# Substitutions in a nanobody designed against an acyl carrier protein

The target was an acyl carrier protein from Pseudonocardiaceae.

Target sequence: MNAVVVERAGEIKELVCRVLEIEPEKVSDTDLFTDDLGADSMKLIELLANLEIEFDVEIDEDEIERLVNLRGVYDVLSAALDA

The site was largely helical, with hydrophobic side chains interspersed among polar and acidic ones. The binder, a nanobody (VHH), met it through framework residues and the CDR2 and CDR3 loops.

Starting binder sequence: QVQLVESGGGLVQPGGSLRLSCAASGFTSDPDYELILGWFRQAPGQGLEAVAAISDRDGSLYYADSVKGRFTISRDNSKNTLYLQMNSLRAEDTAVYYCAALLISPYNPYKFTHYWGQGTLVTVSS

Here is the predicted structure of the unmutated complex.
Amino acid sequence: MNAVVVERAGEIKELVCRVLEIEPEKVSDTDLFTDDLGADSMKLIELLANLEIEFDVEIDEDEIERLVNLRGVYDVLSAALDA
Amino acid sequence: QVQLVESGGGLVQPGGSLRLSCAASGFTSDPDYELILGWFRQAPGQGLEAVAAISDRDGSLYYADSVKGRFTISRDNSKNTLYLQMNSLRAEDTAVYYCAALLISPYNPYKFTHYWGQGTLVTVSS
């Protein structure tokens, strides 16, 4: 896990929950954003864009489908920052 | 290839109105994929915000809470031009507005392709 992701994990969770309009206290790392937490597909695109802006990274299109839960967000960001 | 071209941005006073247009072309229709056309915006020094969208599948609409009742998304009968009517504009609406297209898999909502326009600047200032 990239050190930036580890250090900023709480901040990343807050960003995700704000963009997806989900309550942080209801979120485990593995709850699915759409199926378990009810997130809208438009909000997933907003999340992708905000992650790329906030961390100054480009997320590969074949990595986007991993943004299914908070664990996926951490993993995708870590891979993008290590590249 | 896919092209999205925005127009209609400019300077307007608070309480005023603008209408943004997006000419969309180059899409290959796949009836199994949902096409969503929409508007995003980015204010100076801020992250990107989804503003409004319309689904090609059933005409379903999305509006951010910050714009509900003030903005109206629509498209013409040709399906090649997307509009955003912005009324009761506020200083907070100042941003670069981007037209976007999303092709969403019918089998996995996390599997999508997205396309962006170049952006058009809207400035709301007295």

All structures and outcomes were computed predictions, and none was measured. Each step altered the running best, initially the starting binder. Numbering is sequential along each chain and follows no antibody scheme.

## 1. Tyr110→Asn

In CDR3, Tyr110 hydrogen-bonded to target Thr34 and the backbone of Phe33 and Thr34, and lay against these residues, Leu44, Glu65, Leu67 and Val68. In the Tyr110→Asn variant, the binder's predicted hold was weaker, and the starting design was retained. The variant could not be placed reliably on the target; asparagine was probably too short to fill the space.

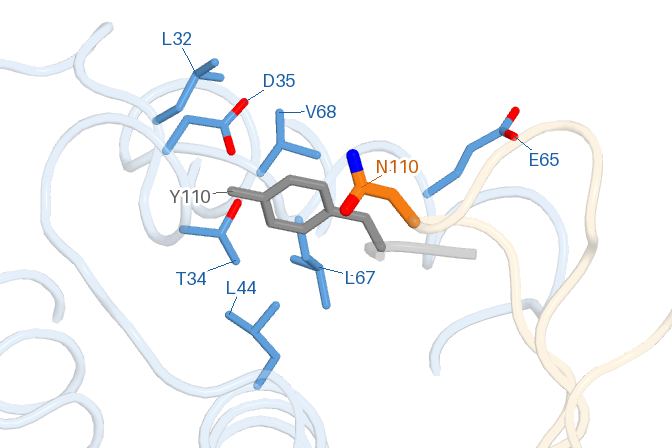
Tyr110→Asn (old side chain gray, new orange), with target Thr34, Leu44, Glu65 and Val68 in blue. These views use one predicted model apiece and draw its polar contacts as dashes; some don't hold up in repeat predictions, and the text doesn't count them.

## 2. Ile104→Val

Ile104, in CDR3, only grazed target Ser41. Ile104→Val improved predicted binding, and the variant became the running best. Valine remained just as marginal, while binder Phe112 gained contact with target Leu44 and binder Tyr110 lost target Leu67. The benefit may have come indirectly, through a resettling of the loop.

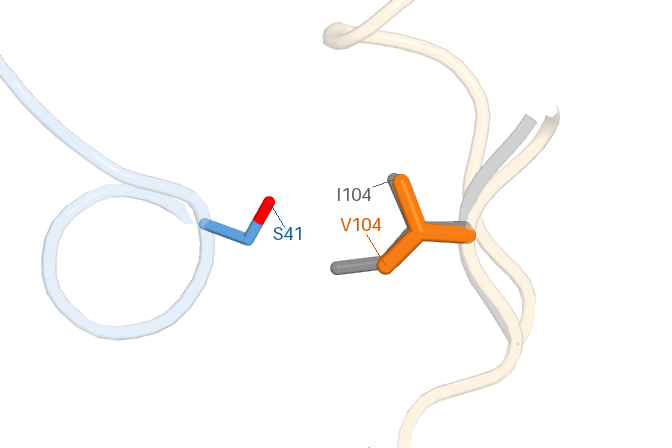
Ile104→Val beside target Ser41.

## 3. Tyr110→His

Binder Tyr110 now hydrogen-bonded to the backbone and side chain of target Thr34 and touched Leu44, Glu65 and Val68. The predicted outcome of Tyr110→His for engagement was a loss. Histidine still touched target Thr34, Glu65 and Val68, but lacked the hydrogen bonds and the Leu44 contact. Some neighbouring packing also disappeared, and a new salt bridge from binder Lys111 to target Asp62 apparently did not compensate.

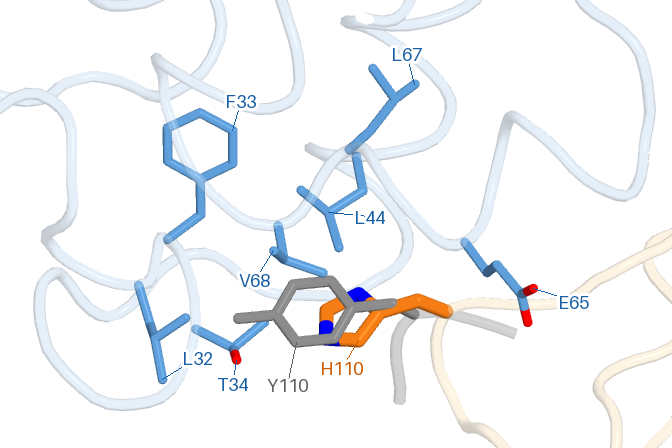
Tyr110→His with target Thr34, Leu44, Glu65 and Val68.

## 4. Tyr110→Ile

This step replaced the same tyrosine, still bonded to target Thr34, with a branched aliphatic residue. In the Tyr110→Ile variant, the modelled hold was far weaker. No dependable arrangement of the complex emerged, although the absence of both ring and hydroxyl was a plausible cause.

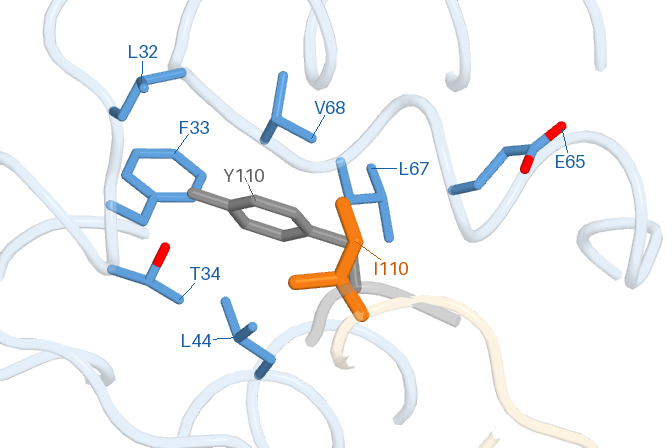
Tyr110→Ile with target Phe33, Thr34, Leu44 and Val68.

## 5. Glu34→Asp and His114→Ser

Binder Glu34, in CDR1, had no persistent target contact, whereas His114, in CDR3, rested on target Ile45. Together, Glu34→Asp and His114→Ser improved computed binding, and both were carried forward. Neither new residue steadily touched the target. Binder Leu102 shifted from target Ser41 to Met42, binder Val104 and Tyr110 gained target Ser41 and Leu67, respectively, and some framework packing was lost. CDR3 may have seated better, but neither substitution could be credited alone.

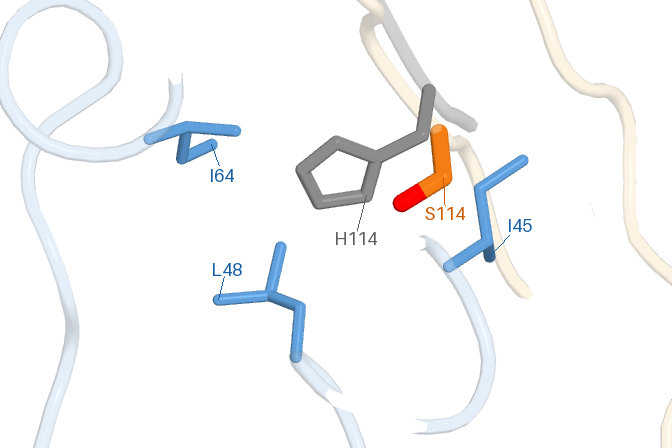
His114→Ser with target Ile45, Leu48 and Ile64.

## 6. Pro109→Val

Pro109, in CDR3, sat against target Thr34. For Pro109→Val, the computed result was a loss of engagement. Valine kept that contact and added target Ser41 and Leu44, but binder Leu102 and Lys111 parted from target Met42 and Glu65, respectively. Proline restricts the backbone, which may have mattered more than additional packing.

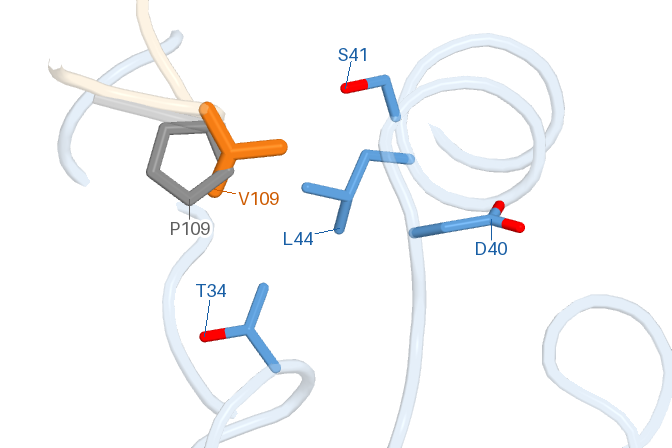
Pro109→Val with target Thr34, Asp40, Ser41 and Leu44.

## 7. Pro109→Tyr

The binder proline adjoining target Thr34 was next exchanged for a large aromatic residue. With Pro109→Tyr, the predicted hold was much weaker. The binder's position became uncertain, so crowding or an altered loop shape could only be suspected.

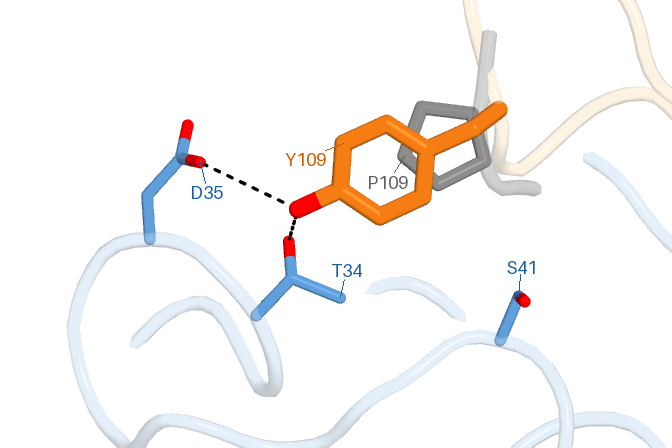
Pro109→Tyr with target Thr34, Asp35 and Ser41.

## 8. Tyr110→Gln

In the running best, Tyr110 combined hydrogen bonds to target Thr34 with packing against Thr34, Leu44, Glu65, Leu67 and Val68. Tyr110→Gln greatly worsened modelled binding. Glutamine retained target Leu44, Glu65 and Val68 but lost Thr34 and Leu67, suggesting that a flexible amide could not replace a hydroxyl positioned by a rigid ring.

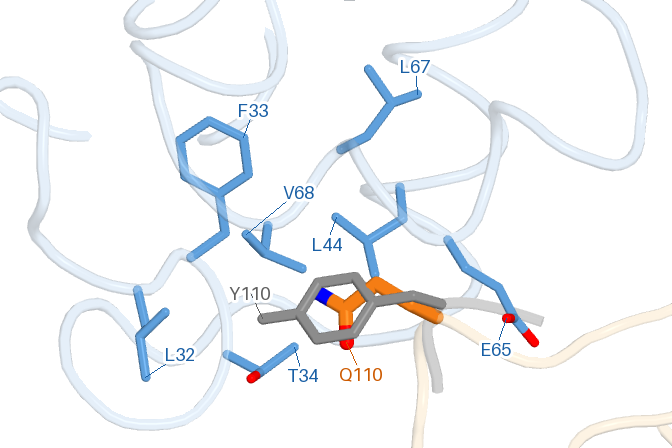
Tyr110→Gln with target Thr34, Leu44, Glu65, Leu67 and Val68.

## 9. Val104→Trp and Lys111→Arg

In CDR3, Val104 touched target Ser41 and Lys111 touched target Glu65. The predicted outcome of Val104→Trp with Lys111→Arg was a large loss of engagement. Tryptophan additionally reached target Ile45, and arginine formed a salt bridge with Glu65, but binder Pro109 and Phe112 lost target Thr34 and Leu44, respectively. The bulky indole may have displaced the loop, though the substitutions were not examined separately.

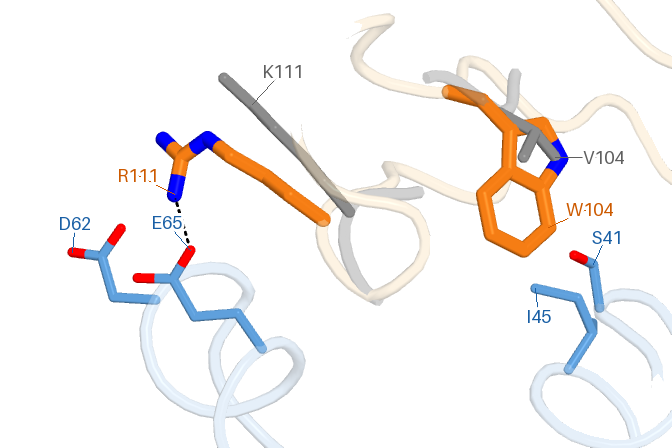
Val104→Trp and Lys111→Arg with target Ser41, Ile45, Asp62 and Glu65.

## 10. Leu102→Ala

Leu102, in CDR3, lay against target Met42 and Ile45. In the Leu102→Ala variant, the computed hold was stronger, and this became the running best. Alanine kept only the Ile45 contact, while binder framework residues Phe40 and Trp116 gained target Glu46 and Ala49, respectively. The smaller side chain probably let the target helix settle against the framework.

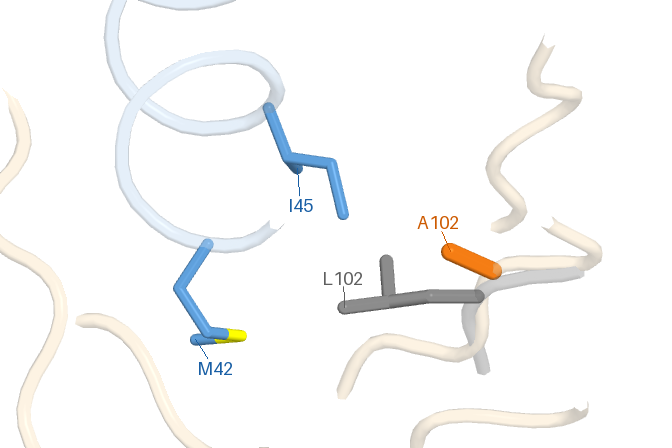
Leu102→Ala with target Met42 and Ile45.

## 11. Tyr110→Leu

Binder Tyr110 still bridged target Thr34 and the patch formed by Leu44, Glu65, Leu67 and Val68. Tyr110→Leu worsened predicted binding. Leucine preserved contact with the whole patch but lost every interaction with Thr34, implying that hydrophobic packing supplied only part of the tyrosine's contribution.

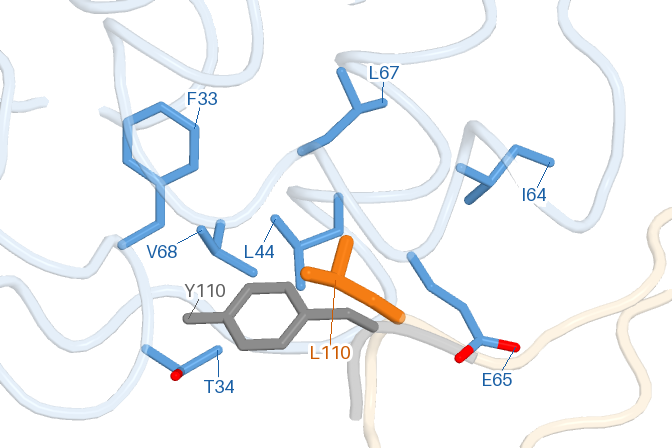
Tyr110→Leu with target Thr34, Leu44, Glu65, Leu67 and Val68.

## 12. Ile36→Leu

Ile36, in CDR1, made only glancing contact with target Ser41 and Met42. The modelled outcome of Ile36→Leu was essentially no change in engagement, and isoleucine was retained. Leucine rested against target Met42, a contact that seemed to add little.

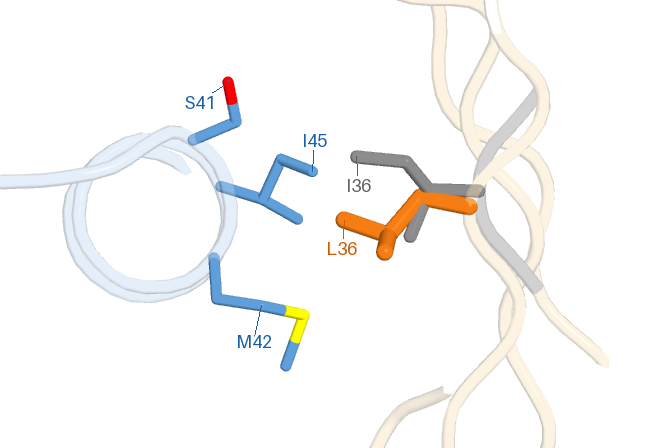
Ile36→Leu with target Ser41, Met42 and Ile45.

## 13. Pro109→Ile

Binder Pro109 remained in contact with target Thr34. In the Pro109→Ile variant, the expected hold on the target was weaker. Isoleucine touched target Thr34, Asp40 and Leu44. As with valine, broader contact accompanied a poorer result, consistent with a role for proline in shaping the loop.

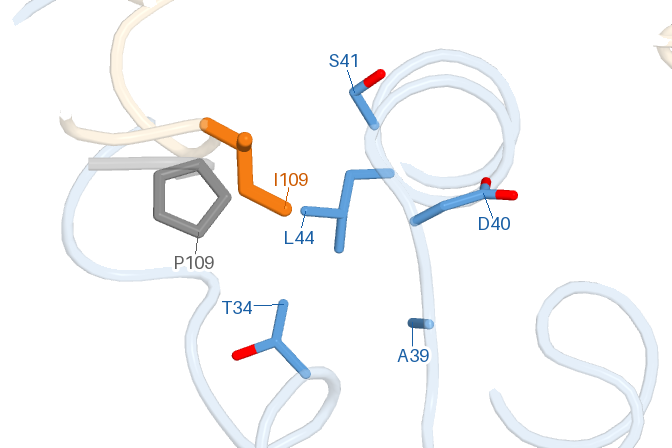
Pro109→Ile with target Thr34, Asp40 and Leu44.

## 14. Tyr62→His

Tyr62, in CDR2, had initially hydrogen-bonded to target Lys43 but by now only brushed Met42 and Lys43. Tyr62→His left predicted binding about the same and was not adopted. Histidine made no lasting target contact, and there had probably been little to lose.

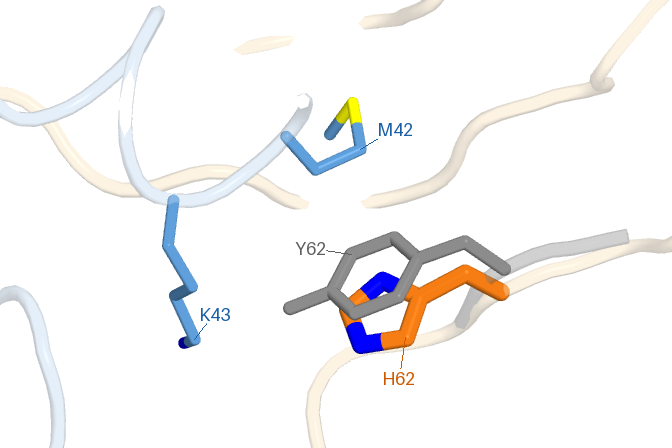
Tyr62→His with target Met42 and Lys43.

## 15. Tyr110→His and Lys111→Thr

Binder Tyr110 hydrogen-bonded to target Thr34, and both it and binder Lys111 touched target Glu65. For Tyr110→His with Lys111→Thr, the computed outcome was a large loss of engagement. Threonine gained a hydrogen bond to target Glu65, whereas histidine lost the bonds to Thr34 and contact with Glu65 and Leu67. Step 3 suggested that histidine contributed, but the differing backgrounds left threonine's share unresolved.

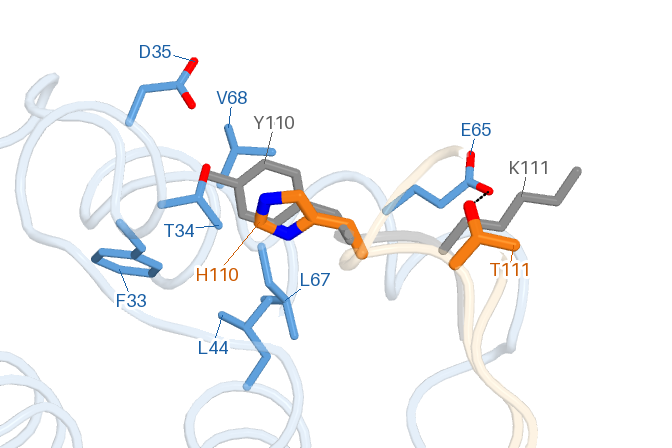
Tyr110→His and Lys111→Thr with target Thr34, Leu44, Glu65 and Val68.

## 16. Ile36→Trp

Binder Ile36 still lay at the fringe of target Ser41 and Met42. In the Ile36→Trp variant, the predicted hold was about unchanged, and the running best stood. Tryptophan met target Met42, but binder Phe40 and Ala53 lost that residue, and binder Ala102 lost target Ile45. With a backbone hydrogen bond added between binder Ala50 and target Glu46, gains and losses may have cancelled.

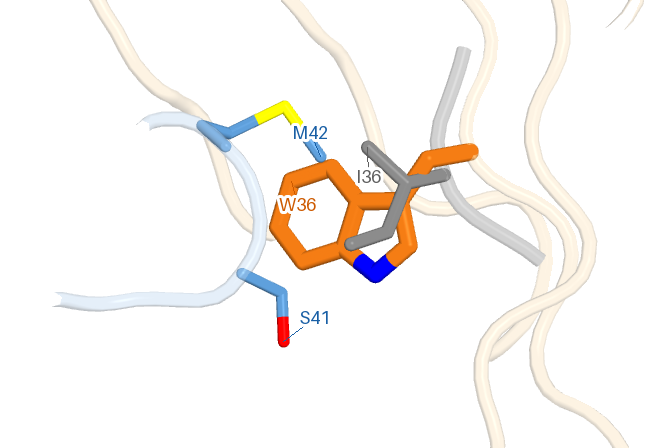
Ile36→Trp with target Ser41 and Met42.

## 17. Pro106→Ile

Pro106, in CDR3, had no consistent contact with the target. Pro106→Ile improved modelled binding and was kept. Isoleucine made no steady contact either, so the contacts did not explain the gain; an effect on loop conformation was possible.

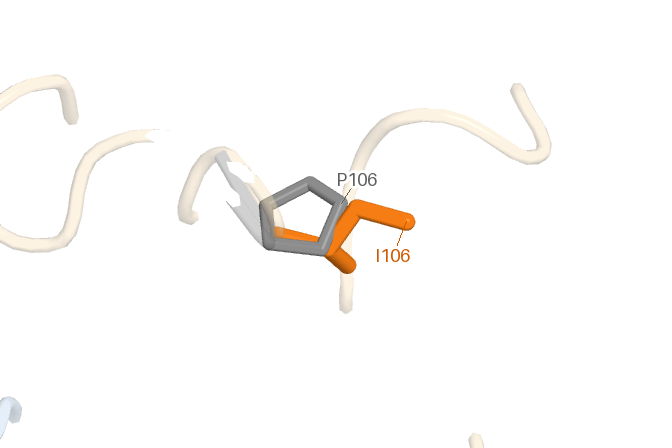
Pro106→Ile, with no target residue near enough to be drawn.

## Final design and target preferences

The overall best design carried Glu34→Asp, Leu102→Ala, Ile104→Val, Pro106→Ile and His114→Ser. Its predicted binding was far better than that of the starting binder, and its interface was modelled with confidence.

Final binder sequence: QVQLVESGGGLVQPGGSLRLSCAASGFTSDPDYDLILGWFRQAPGQGLEAVAAISDRDGSLYYADSVKGRFTISRDNSKNTLYLQMNSLRAEDTAVYYCAAALVSIYNPYKFTSYWGQGTLVTVSS

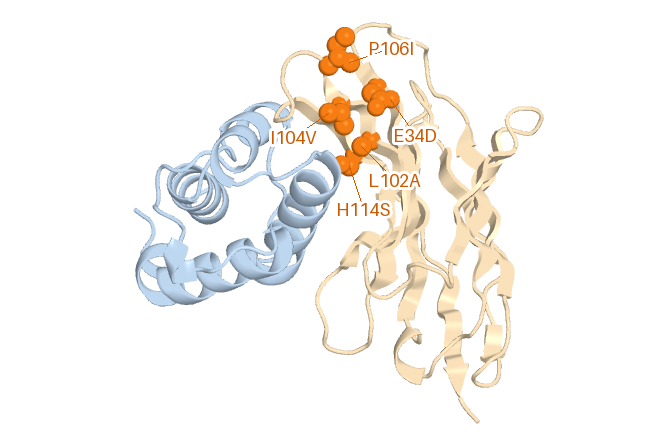
The final complex, with the target pale blue, the binder pale orange and side chains differing from the start as orange spheres.

The predictions favored an interface centred on binder Tyr110, whose hydrogen bonds reached target Thr34 and the Phe33 backbone while it packed among Leu44, Glu65, Leu67 and Val68. Beside it, binder Pro109 met target Thr34, and binder Phe112 covered target Leu44, Ile45, Leu48 and Ile64. Binder Lys111 touched target Glu65, and binder Thr113 hydrogen-bonded to target Glu61. From the framework, Phe40 and Trp116 lay along the target helix between Met42 and Ala49, and binder Leu48 made a backbone hydrogen bond to target Asn50. Binder Phe112, Thr113 and the framework were never varied, so their importance rested on contacts alone.

Within the binder, the predictions favored tyrosine at 110, proline at 109, compact side chains at 102 and 104, and isoleucine at 106, while positions 36 and 62 tolerated the substitutions tried. They disfavored giving up the ring and hydroxyl at 110, placing larger residues at 109, and pairing tryptophan at 104 with arginine at 111, even where such changes created new contacts.